# Fitting a nanobody to a bacterial plasmid stabilization protein

The surface this nanobody covers, on a bacterial plasmid stabilization protein, is made of two helices, the loop between them and a strand near the start of the chain. It mixes hydrophobic side chains with charged ones.

The target sequence: MKFRIEKSFARDVDKIYDKRVLKKLRTIISMFEKVETIYEIPHVKKMEGYNTYYRIKISDYRLGIEMISTKEAILVRFLHRKDIYKYFPRKKQK

The starting nanobody: QVQLQESGGGLVQAGGSLRLSCAASGSTFSSRNYGWYRQAPGKQREFVAISIRGIEIYAGSVKGRFTISRDNAKNTVYLQMNSLEPEDTAVYYCNVFASDRFYWGQGTQVTVSA

Folding the sequences together gives this model.
């Protein structure tokens, strides 16, 4: 499965200094090259009320994902669990 | 402002090696997010190798053959390319995330002959 990185994700990761969290993030990102569906990644959940947004639990952090096709993901946000649901997904349907 | 200049491309026979360099200039080179991408004629630009806060990720087609690295003292990012194949022929671009945006170099041509 292919993936792309948004600048918001790069900005979020630049603020993280906990090496254990970063190593776990590496493990999860490396799985994208190996899996055929997003559901093969541990601790994945589809965002309630959305068709294409998912989050992946990594320690106290959450990786926000947008699926633009069944075979391609965008890494959008990487925020603490206290923050992710305030800022991701970026636009909520009403 | 960051300016990037790639070098080290050229013509090489299959099975050969090249080392690409990406020299960064600007008042401060402190980015921890950088990578290498490539674009073959008529194809979309694809990722080759990226480093995100020291986490290195490789495209499946280059894993085990290519190595990304950085020399902070020289403000330079490298791509060591071993066991080159004709399918590796492309223009190679480095990129760096700095000052809230991605910067791209102008590219360096790599041509791998059979």
């Amino acid at each position: 499965m292919k993936f792309r990185i948004e600048k918001s994700f790069a900005r979020d990761v630049d603020k993280i200094y906990d090496k254990r969290v970063l190593k776990k993030l590496r493990t999860i990102i490396s799985m994208f090259e190996k899996v055929e569906t997003i559901y093969e990644i541990p601790h994945v959940k589809k965002m309630e009320g959305y068709n294409t947004y998912y989050r992946i639990k990594i320690s106290d952090y959450r990786l926000g994902i947008e699926m633009i096709s069944t075979k391609e993901a965008i890494l959008v946000r990487f925020l603490h669990r206290k923050d992710i649901y305030k800022y991701f997904p970026r636009k909520k349907q009403k | 402002q960051v300016q990037l200049q790639e070098s080290g491309g050229g013509l090489v026979q299959a099975g050969g090696s090249l080392r690409l360099s990406c020299a960064a200039s600007g008042s401060t080179f402190s980015s921890r997010n950088y990578g290498w991408y490539r674009q073959a004629p008529g194809k979309q630009r694809e990722f080759v190798a990226i480093s995100i806060r020291g986490i290195e990720i490789y495209a499946g087609s280059v894993k085990g053959r290519f190595t990304i690295s950085r020399d902070n003292a020289k403000n330079t990012v490298y791509l060591q390319m071993n066991s080159l194949e004709p399918e590796d022929t492309a223009v190679y671009y480095c990129n760096v995330f700095a000052s809230d945006r991605f910067y791209w170099g102008q590219g360096t041509q790599v041509t791998v002959s059979a």

Every structure and binding outcome here is computed, and none comes from an experiment. Residues are numbered sequentially along each chain, without an antibody numbering scheme. Each candidate makes one mutation in the working design, the best nanobody so far, and is compared with it.

## Ile52Arg

If Ile52Arg is tested, it should come out behind the working design. Ile52, in CDR2, rests against the target's Val13, whereas the arginine variant finds no reliable placement. A long, charged side chain probably suits this hydrophobic spot poorly.

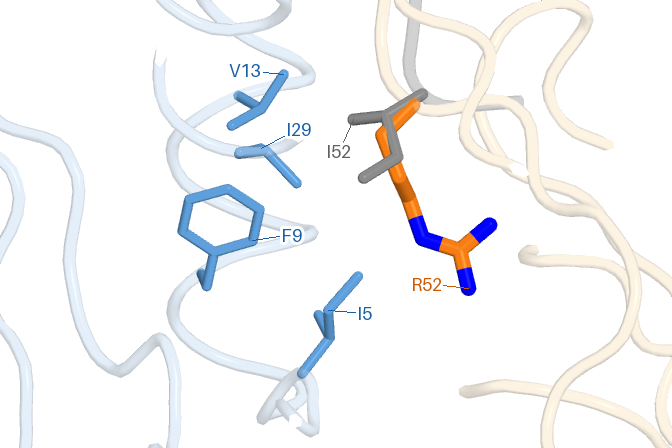
Ile52Arg laid onto the earlier pose, with the old side chain gray, the new one orange and target residues Ile5, Phe9, Val13 and Ile29 blue. Dashes in these pictures mark polar contacts in a single prediction; only those that persist from model to model count as bonds in the text.

## Phe97Glu

Phe97Glu is predicted to weaken binding. The CDR3 phenylalanine lies against the target's Lys7, Ala10 and Arg11, and with glutamate the complex becomes uncertain. Two basic neighbors might seem to invite an acid, but the ring likely makes use of their hydrocarbon stems.

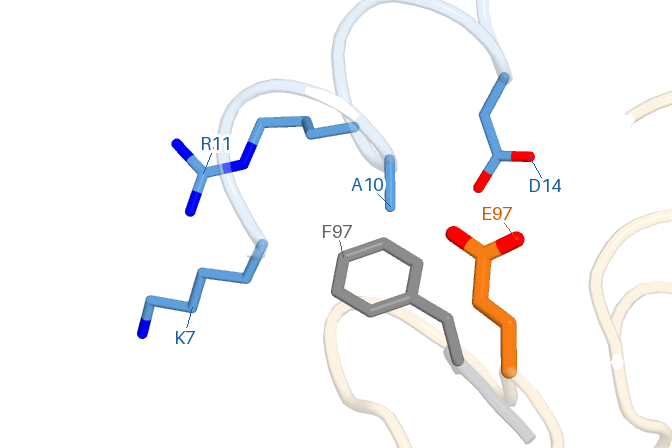
Phe97Glu laid onto the earlier pose, near target Lys7, Ala10, Arg11 and Asp14.

## Asn33Arg

Between Asn33Arg and the working design, the predicted advantage goes to the working design. Asn33, in CDR1, hydrogen bonds to the target's Asp14 and the backbone of Ala10. Arginine gives no dependable pose, perhaps because it is too long to fit so near the helix.

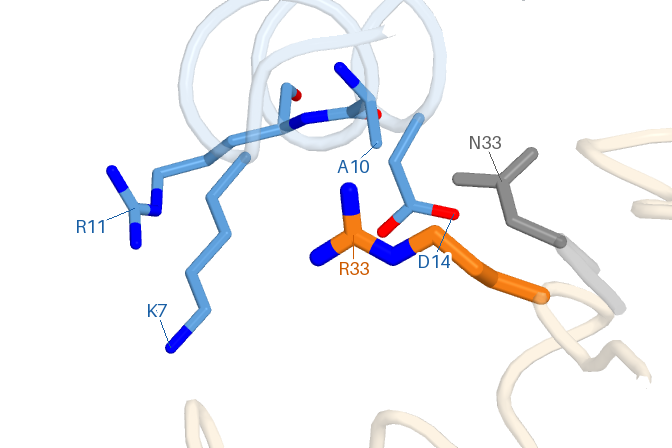
Asn33Arg near target Lys7, Ala10, Arg11 and Asp14.

## Phe102Arg

One would expect the Phe102Arg variant to bind more weakly than the working design. Phe102, in CDR3, leans on the target's Glu6 and Lys7, while the variant's position is unresolved. Arginine could in principle pair with Glu6, but nonpolar contact appears more useful here.

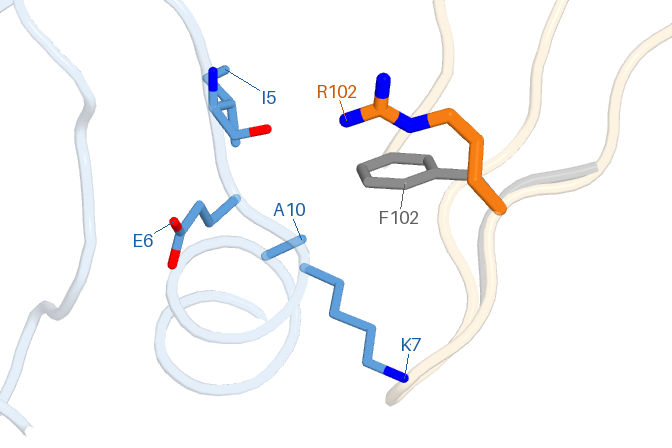
Phe102Arg laid onto the earlier pose, beside target Ile5, Glu6, Lys7 and Ala10.

## Asp100Thr

In silico, Asp100Thr looks like a wash. CDR3 loses its salt bridge to the target's Arg11, and threonine finds no lasting partner. The pose shifts: nanobody Ile50, Ile52 and Lys63 gain contacts with target Ile5, Ala10 and Glu33, respectively, while Asn33, Phe47 and Phe97 each give some up. These changes may cancel out, and Asp100 stays.

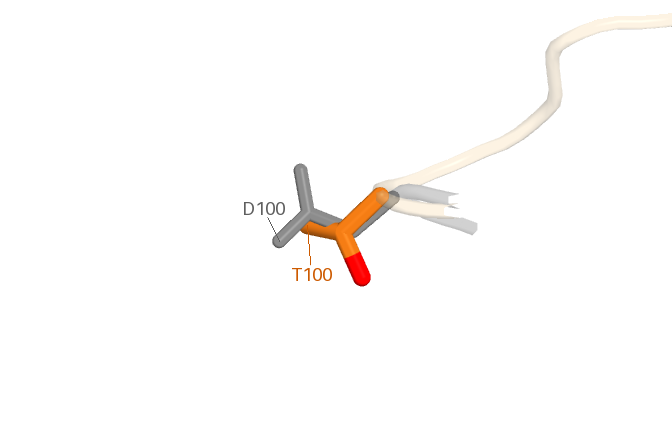
Asp100Thr with the old binder laid onto the new pose, where no target residue is close enough to draw.

## Phe102Trp

Put to the test, Phe102Trp should trail the working design. Phenylalanine's contacts with target Glu6 and Lys7 give way to a complex that cannot be placed with confidence. Tryptophan is still aromatic, so its extra bulk is a plausible cause.

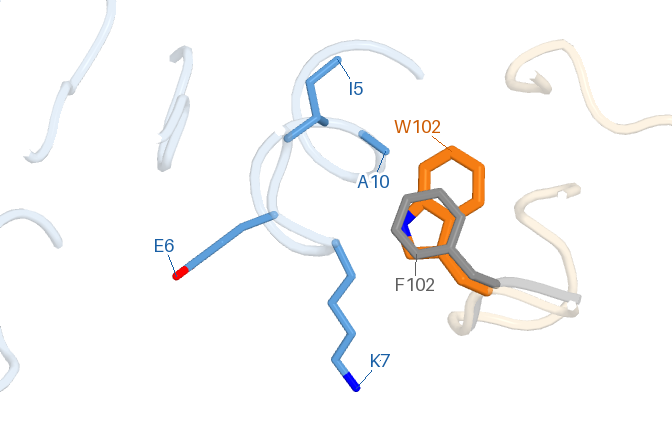
Phe102Trp beside target Ile5, Glu6, Lys7 and Ala10.

## Arg53Tyr

The modelled effect of Arg53Tyr is to weaken binding. This CDR2 arginine touches the target's Val13, Asp14 and Leu22 and hydrogen bonds to the backbones of Asp14 and Ile16. Tyrosine yields no convincing arrangement, probably because it lacks arginine's flexible reach and multiple hydrogen bond donors.

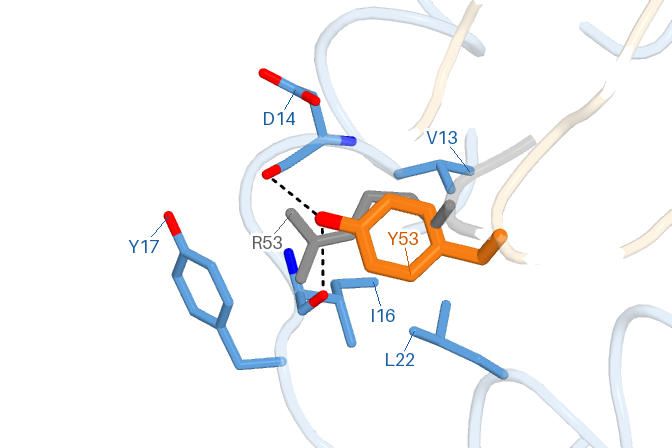
Arg53Tyr near target Val13, Asp14, Ile16, Tyr17 and Leu22.

## Asn33Ile

Against the working design, Asn33Ile has a large predicted advantage. Asparagine's hydrogen bonds to target Ala10 and Asp14 are replaced by close packing against the same residues. A polar group must shed water to bind, so a compact hydrophobic one may be the better bargain on this helix face. Ile33 joins the working design.

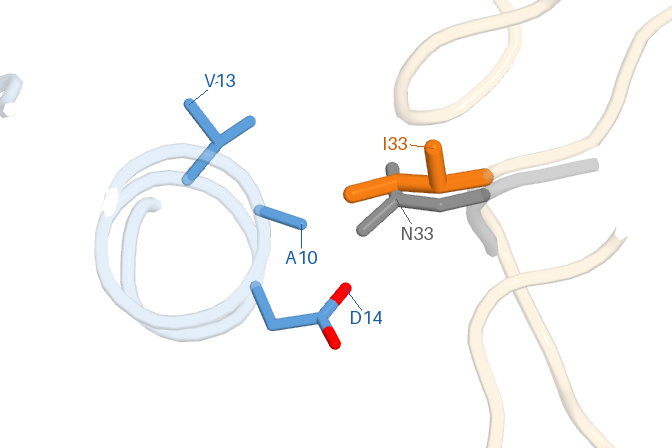
Asn33Ile beside target Ala10, Val13 and Asp14.

## Asp100Gly

The Asp100Gly variant is expected to bind less tightly than the new working design. The salt bridge to target Arg11 becomes a backbone hydrogen bond. Nanobody Arg53 gains a bond to the backbone of target Val13, but Ile50 loses touch with target Phe3. Since threonine gave up the bridge without a net cost, glycine's flexibility may be part of the problem.

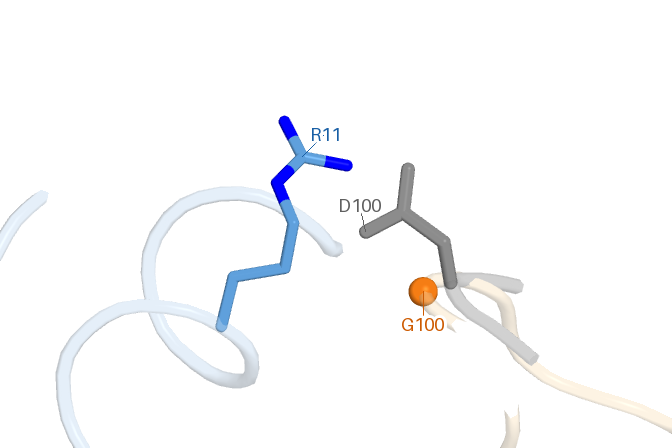
Asp100Gly beside target Arg11.

## Phe97Tyr

By computation, Phe97Tyr looks like a downgrade. Tyrosine keeps the contacts with target Ala10 and Arg11 but drops Lys7, and nanobody Ile50 again parts from target Phe3. Together with the glutamate result, this suggests that the site prefers an entirely nonpolar side chain.

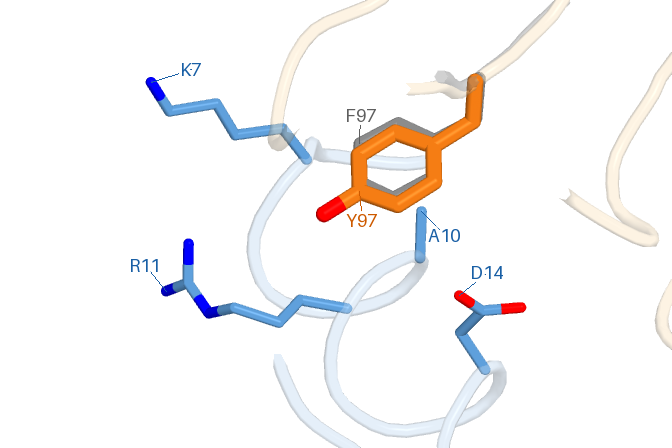
Phe97Tyr near target Lys7, Ala10, Arg11 and Asp14.

## Ile57Leu

In a test, Ile57Leu should fall behind the working design. Both side chains at this CDR2 position meet the target's Arg26 and Ile29. The backbone of nanobody Glu56 gains a hydrogen bond to Arg26, while the contact between Ile50 and target Phe3 disappears. The local contacts do not explain the decline, though isoleucine's branching near the backbone may matter.

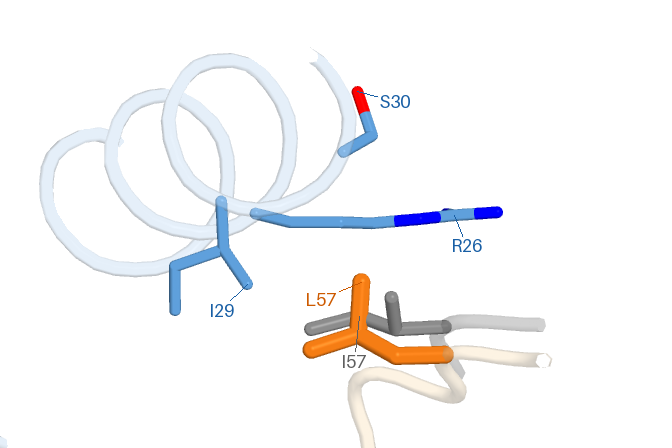
Ile57Leu beside target Arg26, Ile29 and Ser30.

## Asp100Pro

Asp100Pro is computed to loosen binding. Proline gives up the salt bridge to target Arg11 and only grazes Lys7, and nanobody Ile50 once more leaves target Phe3. Proline and glycine both alter a backbone's preferred shapes, so this loop may tolerate a lost charge better than a changed geometry.

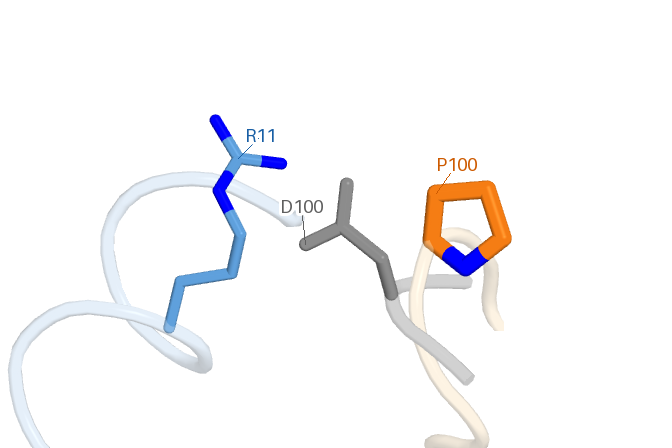
Asp100Pro near target Arg11.

## Ile33Val

Compared with the working design, Ile33Val holds a wide predicted lead. Where isoleucine presses against target Ala10 and Asp14, valine only brushes Ile5, Ala10 and Val13. Nanobody Ile52 now reaches target Phe9 and Phe102 gains contact with Glu6, although Arg53 slips off Val13. Trimming one carbon may let the neighboring side chains settle more snugly. Val33 is carried forward.

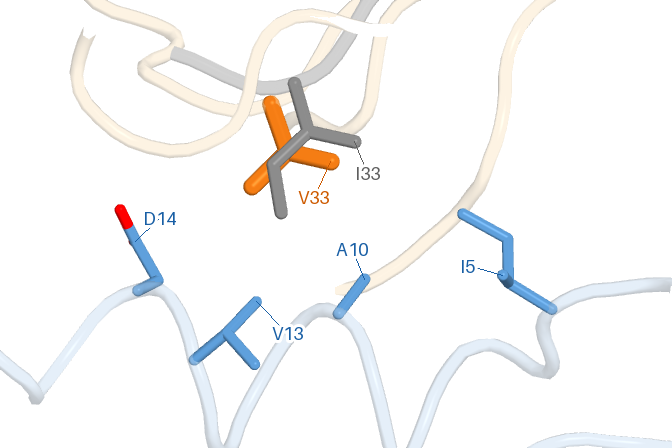
Ile33Val near target Ile5, Ala10, Val13 and Asp14.

## Arg53Glu

One would expect Arg53Glu to bind far more weakly than the working design. By now the arginine forms a salt bridge with target Asp14, keeps its bonds to the Asp14 and Ile16 backbones, and lies against Tyr17 and Leu22. Glutamate leaves no credible pose. It cannot donate those hydrogen bonds, and its charge probably repels Asp14.

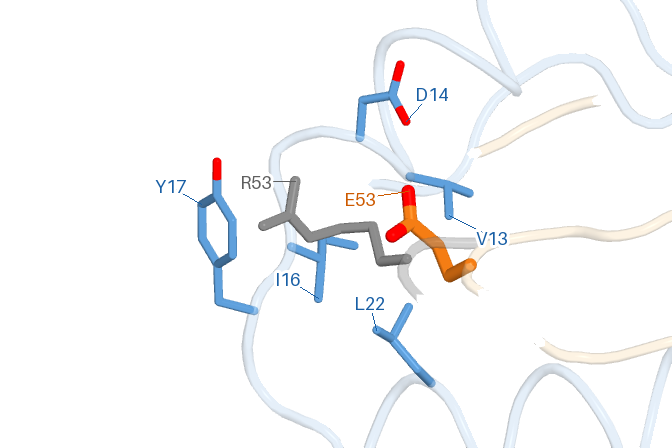
Arg53Glu near target Val13, Asp14, Ile16, Tyr17 and Leu22.

## Ile57Trp

Checked in silico, Ile57Trp looks like a step down. The ring still meets target Arg26 and Ile29, and nanobody Ile55 and Glu56 gain contacts with target Lys19 and Arg26, respectively. However, framework Gln44 loses its hydrogen bond to target Lys2, and Arg53 no longer nestles against Asp14. As with leucine, a different shape here seems to disturb the fit elsewhere.

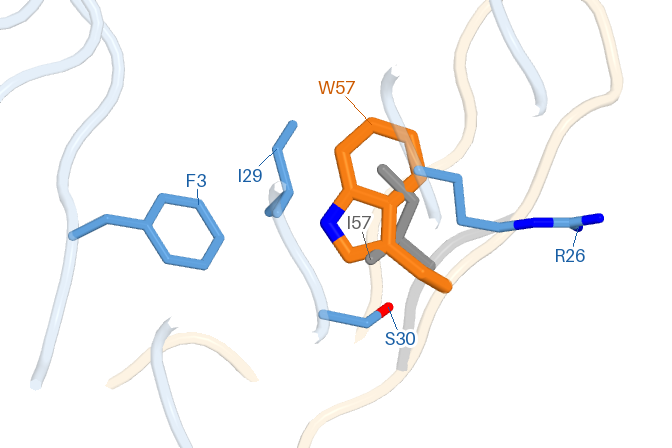
Ile57Trp near target Phe3, Arg26, Ile29 and Ser30.

## Phe102Ile

If tested, Phe102Ile should come out about level with the working design. Isoleucine retains the ring's contacts with target Ile5, Glu6 and Lys7 but not Ala10. Nanobody Val33 gains target Asp14, Arg53 and Ile55 gain Lys19, and Gln44 loses Lys2. Given the arginine and tryptophan results, moderate hydrophobic bulk seems to matter more than aromaticity. Phe102 stays.

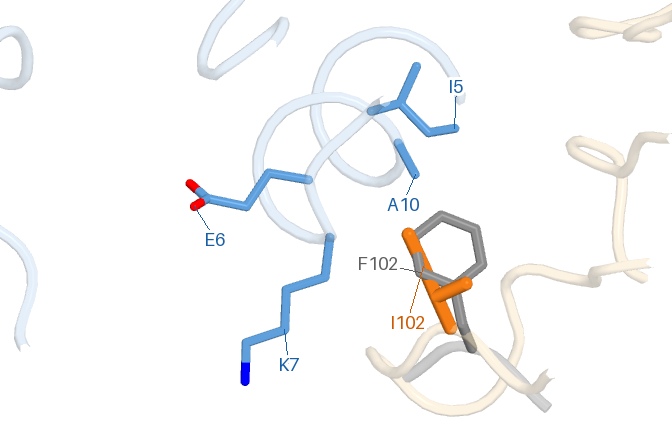
Phe102Ile beside target Ile5, Glu6, Lys7 and Ala10.

## Ile52Leu

Ile52Leu is predicted to strengthen binding. Leucine touches the target's Phe9 and Val13, just as isoleucine does, so the contacts alone do not explain the gain. Branching farther from the backbone may fit it better into the hydrophobic patch where arginine fared poorly. Leu52 enters the working design.

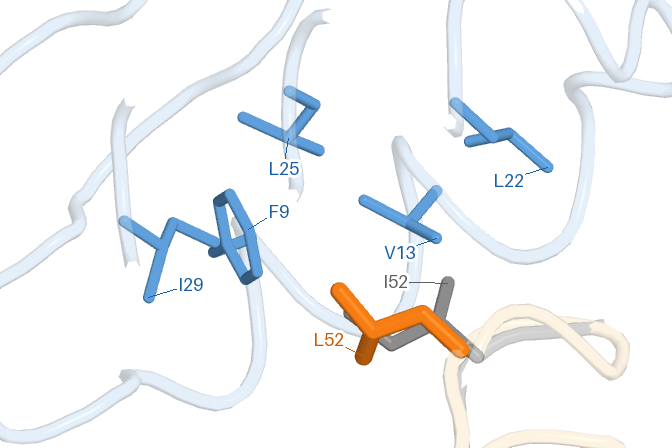
Ile52Leu near target Phe9, Val13, Leu22, Leu25 and Ile29.

## Arg101Gln

Arg101Gln against the working design is roughly a predicted tie. The CDR3 arginine has no consistent partner on the target, and glutamine merely skims Lys7. The position appears peripheral, and Arg101 is kept.

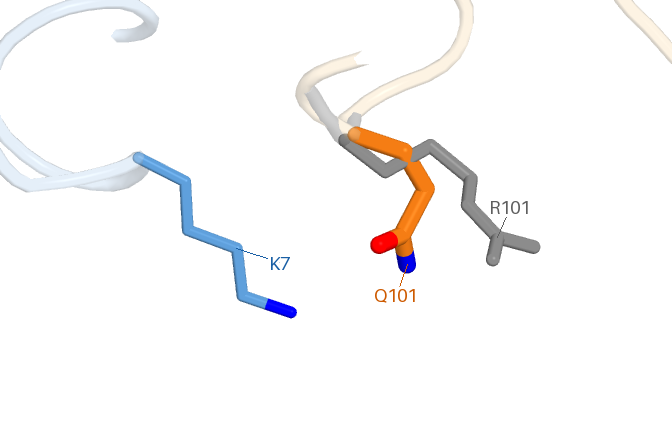
Arg101Gln near target Lys7.

## Arg32Thr

The Arg32Thr variant is expected to bind about as tightly as the working design. The CDR1 arginine lightly touches target Asp14 and Tyr17, while threonine hydrogen bonds to Asp14. Nanobody Val33 and Ile50 gain packing against target Ala10 and Ile5, respectively, but Arg53 loses its salt bridge to Asp14. The exchange seems even, and Arg32 remains.

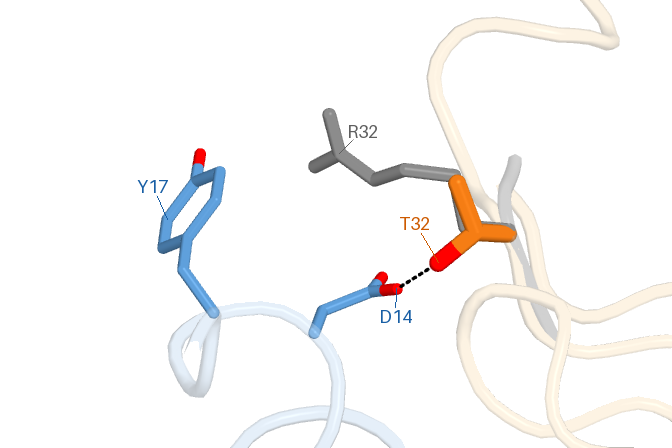
Arg32Thr beside target Asp14 and Tyr17.

## The final design

The best design overall carries Asn33Val/Ile52Leu. It is predicted to bind far better than the starting nanobody, through a confidently modelled interface.

Its sequence: QVQLQESGGGLVQAGGSLRLSCAASGSTFSSRVYGWYRQAPGKQREFVAISLRGIEIYAGSVKGRFTISRDNAKNTVYLQMNSLEPEDTAVYYCNVFASDRFYWGQGTQVTVSA

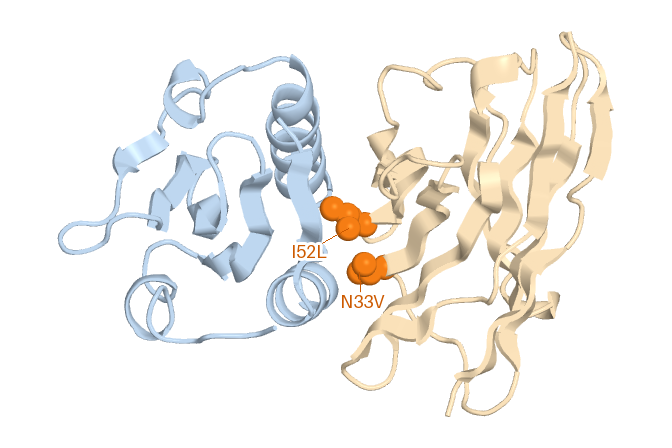
The final complex, with the target pale blue, the nanobody pale orange and the Asn33Val/Ile52Leu side chains as orange spheres.

## What this target wants from a binder

The predictions favor well-fitted hydrophobic side chains along the target's helices. Nanobody position 33 does best with a small one, valine, and position 52 with leucine against target Phe9 and Val13. Position 57 prefers isoleucine beside target Arg26 and Ile29. In CDR3, phenylalanine at 97 covers target Lys7, Ala10 and Arg11, while 102 accepts phenylalanine or isoleucine.

The main polar anchor appears to be Arg53, which engages target Asp14 and the nearby backbone. Asp100 pairs with target Arg11, although threonine matches it in a shifted pose. Nanobody Phe47 and Ile50 cover target Phe3, Ile55 lies along the second helix, and Gln44 and Gly60 add hydrogen bonds, but none of these is varied. Positions 32 and 101 each tolerate the polar replacement tried.

The predictions disfavor arginine at 33, 52 or 102, glutamate or tyrosine at 53 or 97, tryptophan at 57 or 102, leucine at 57, and glycine or proline at 100. For all the charge on this surface, the computed gains come from tuning the size and shape of nonpolar side chains.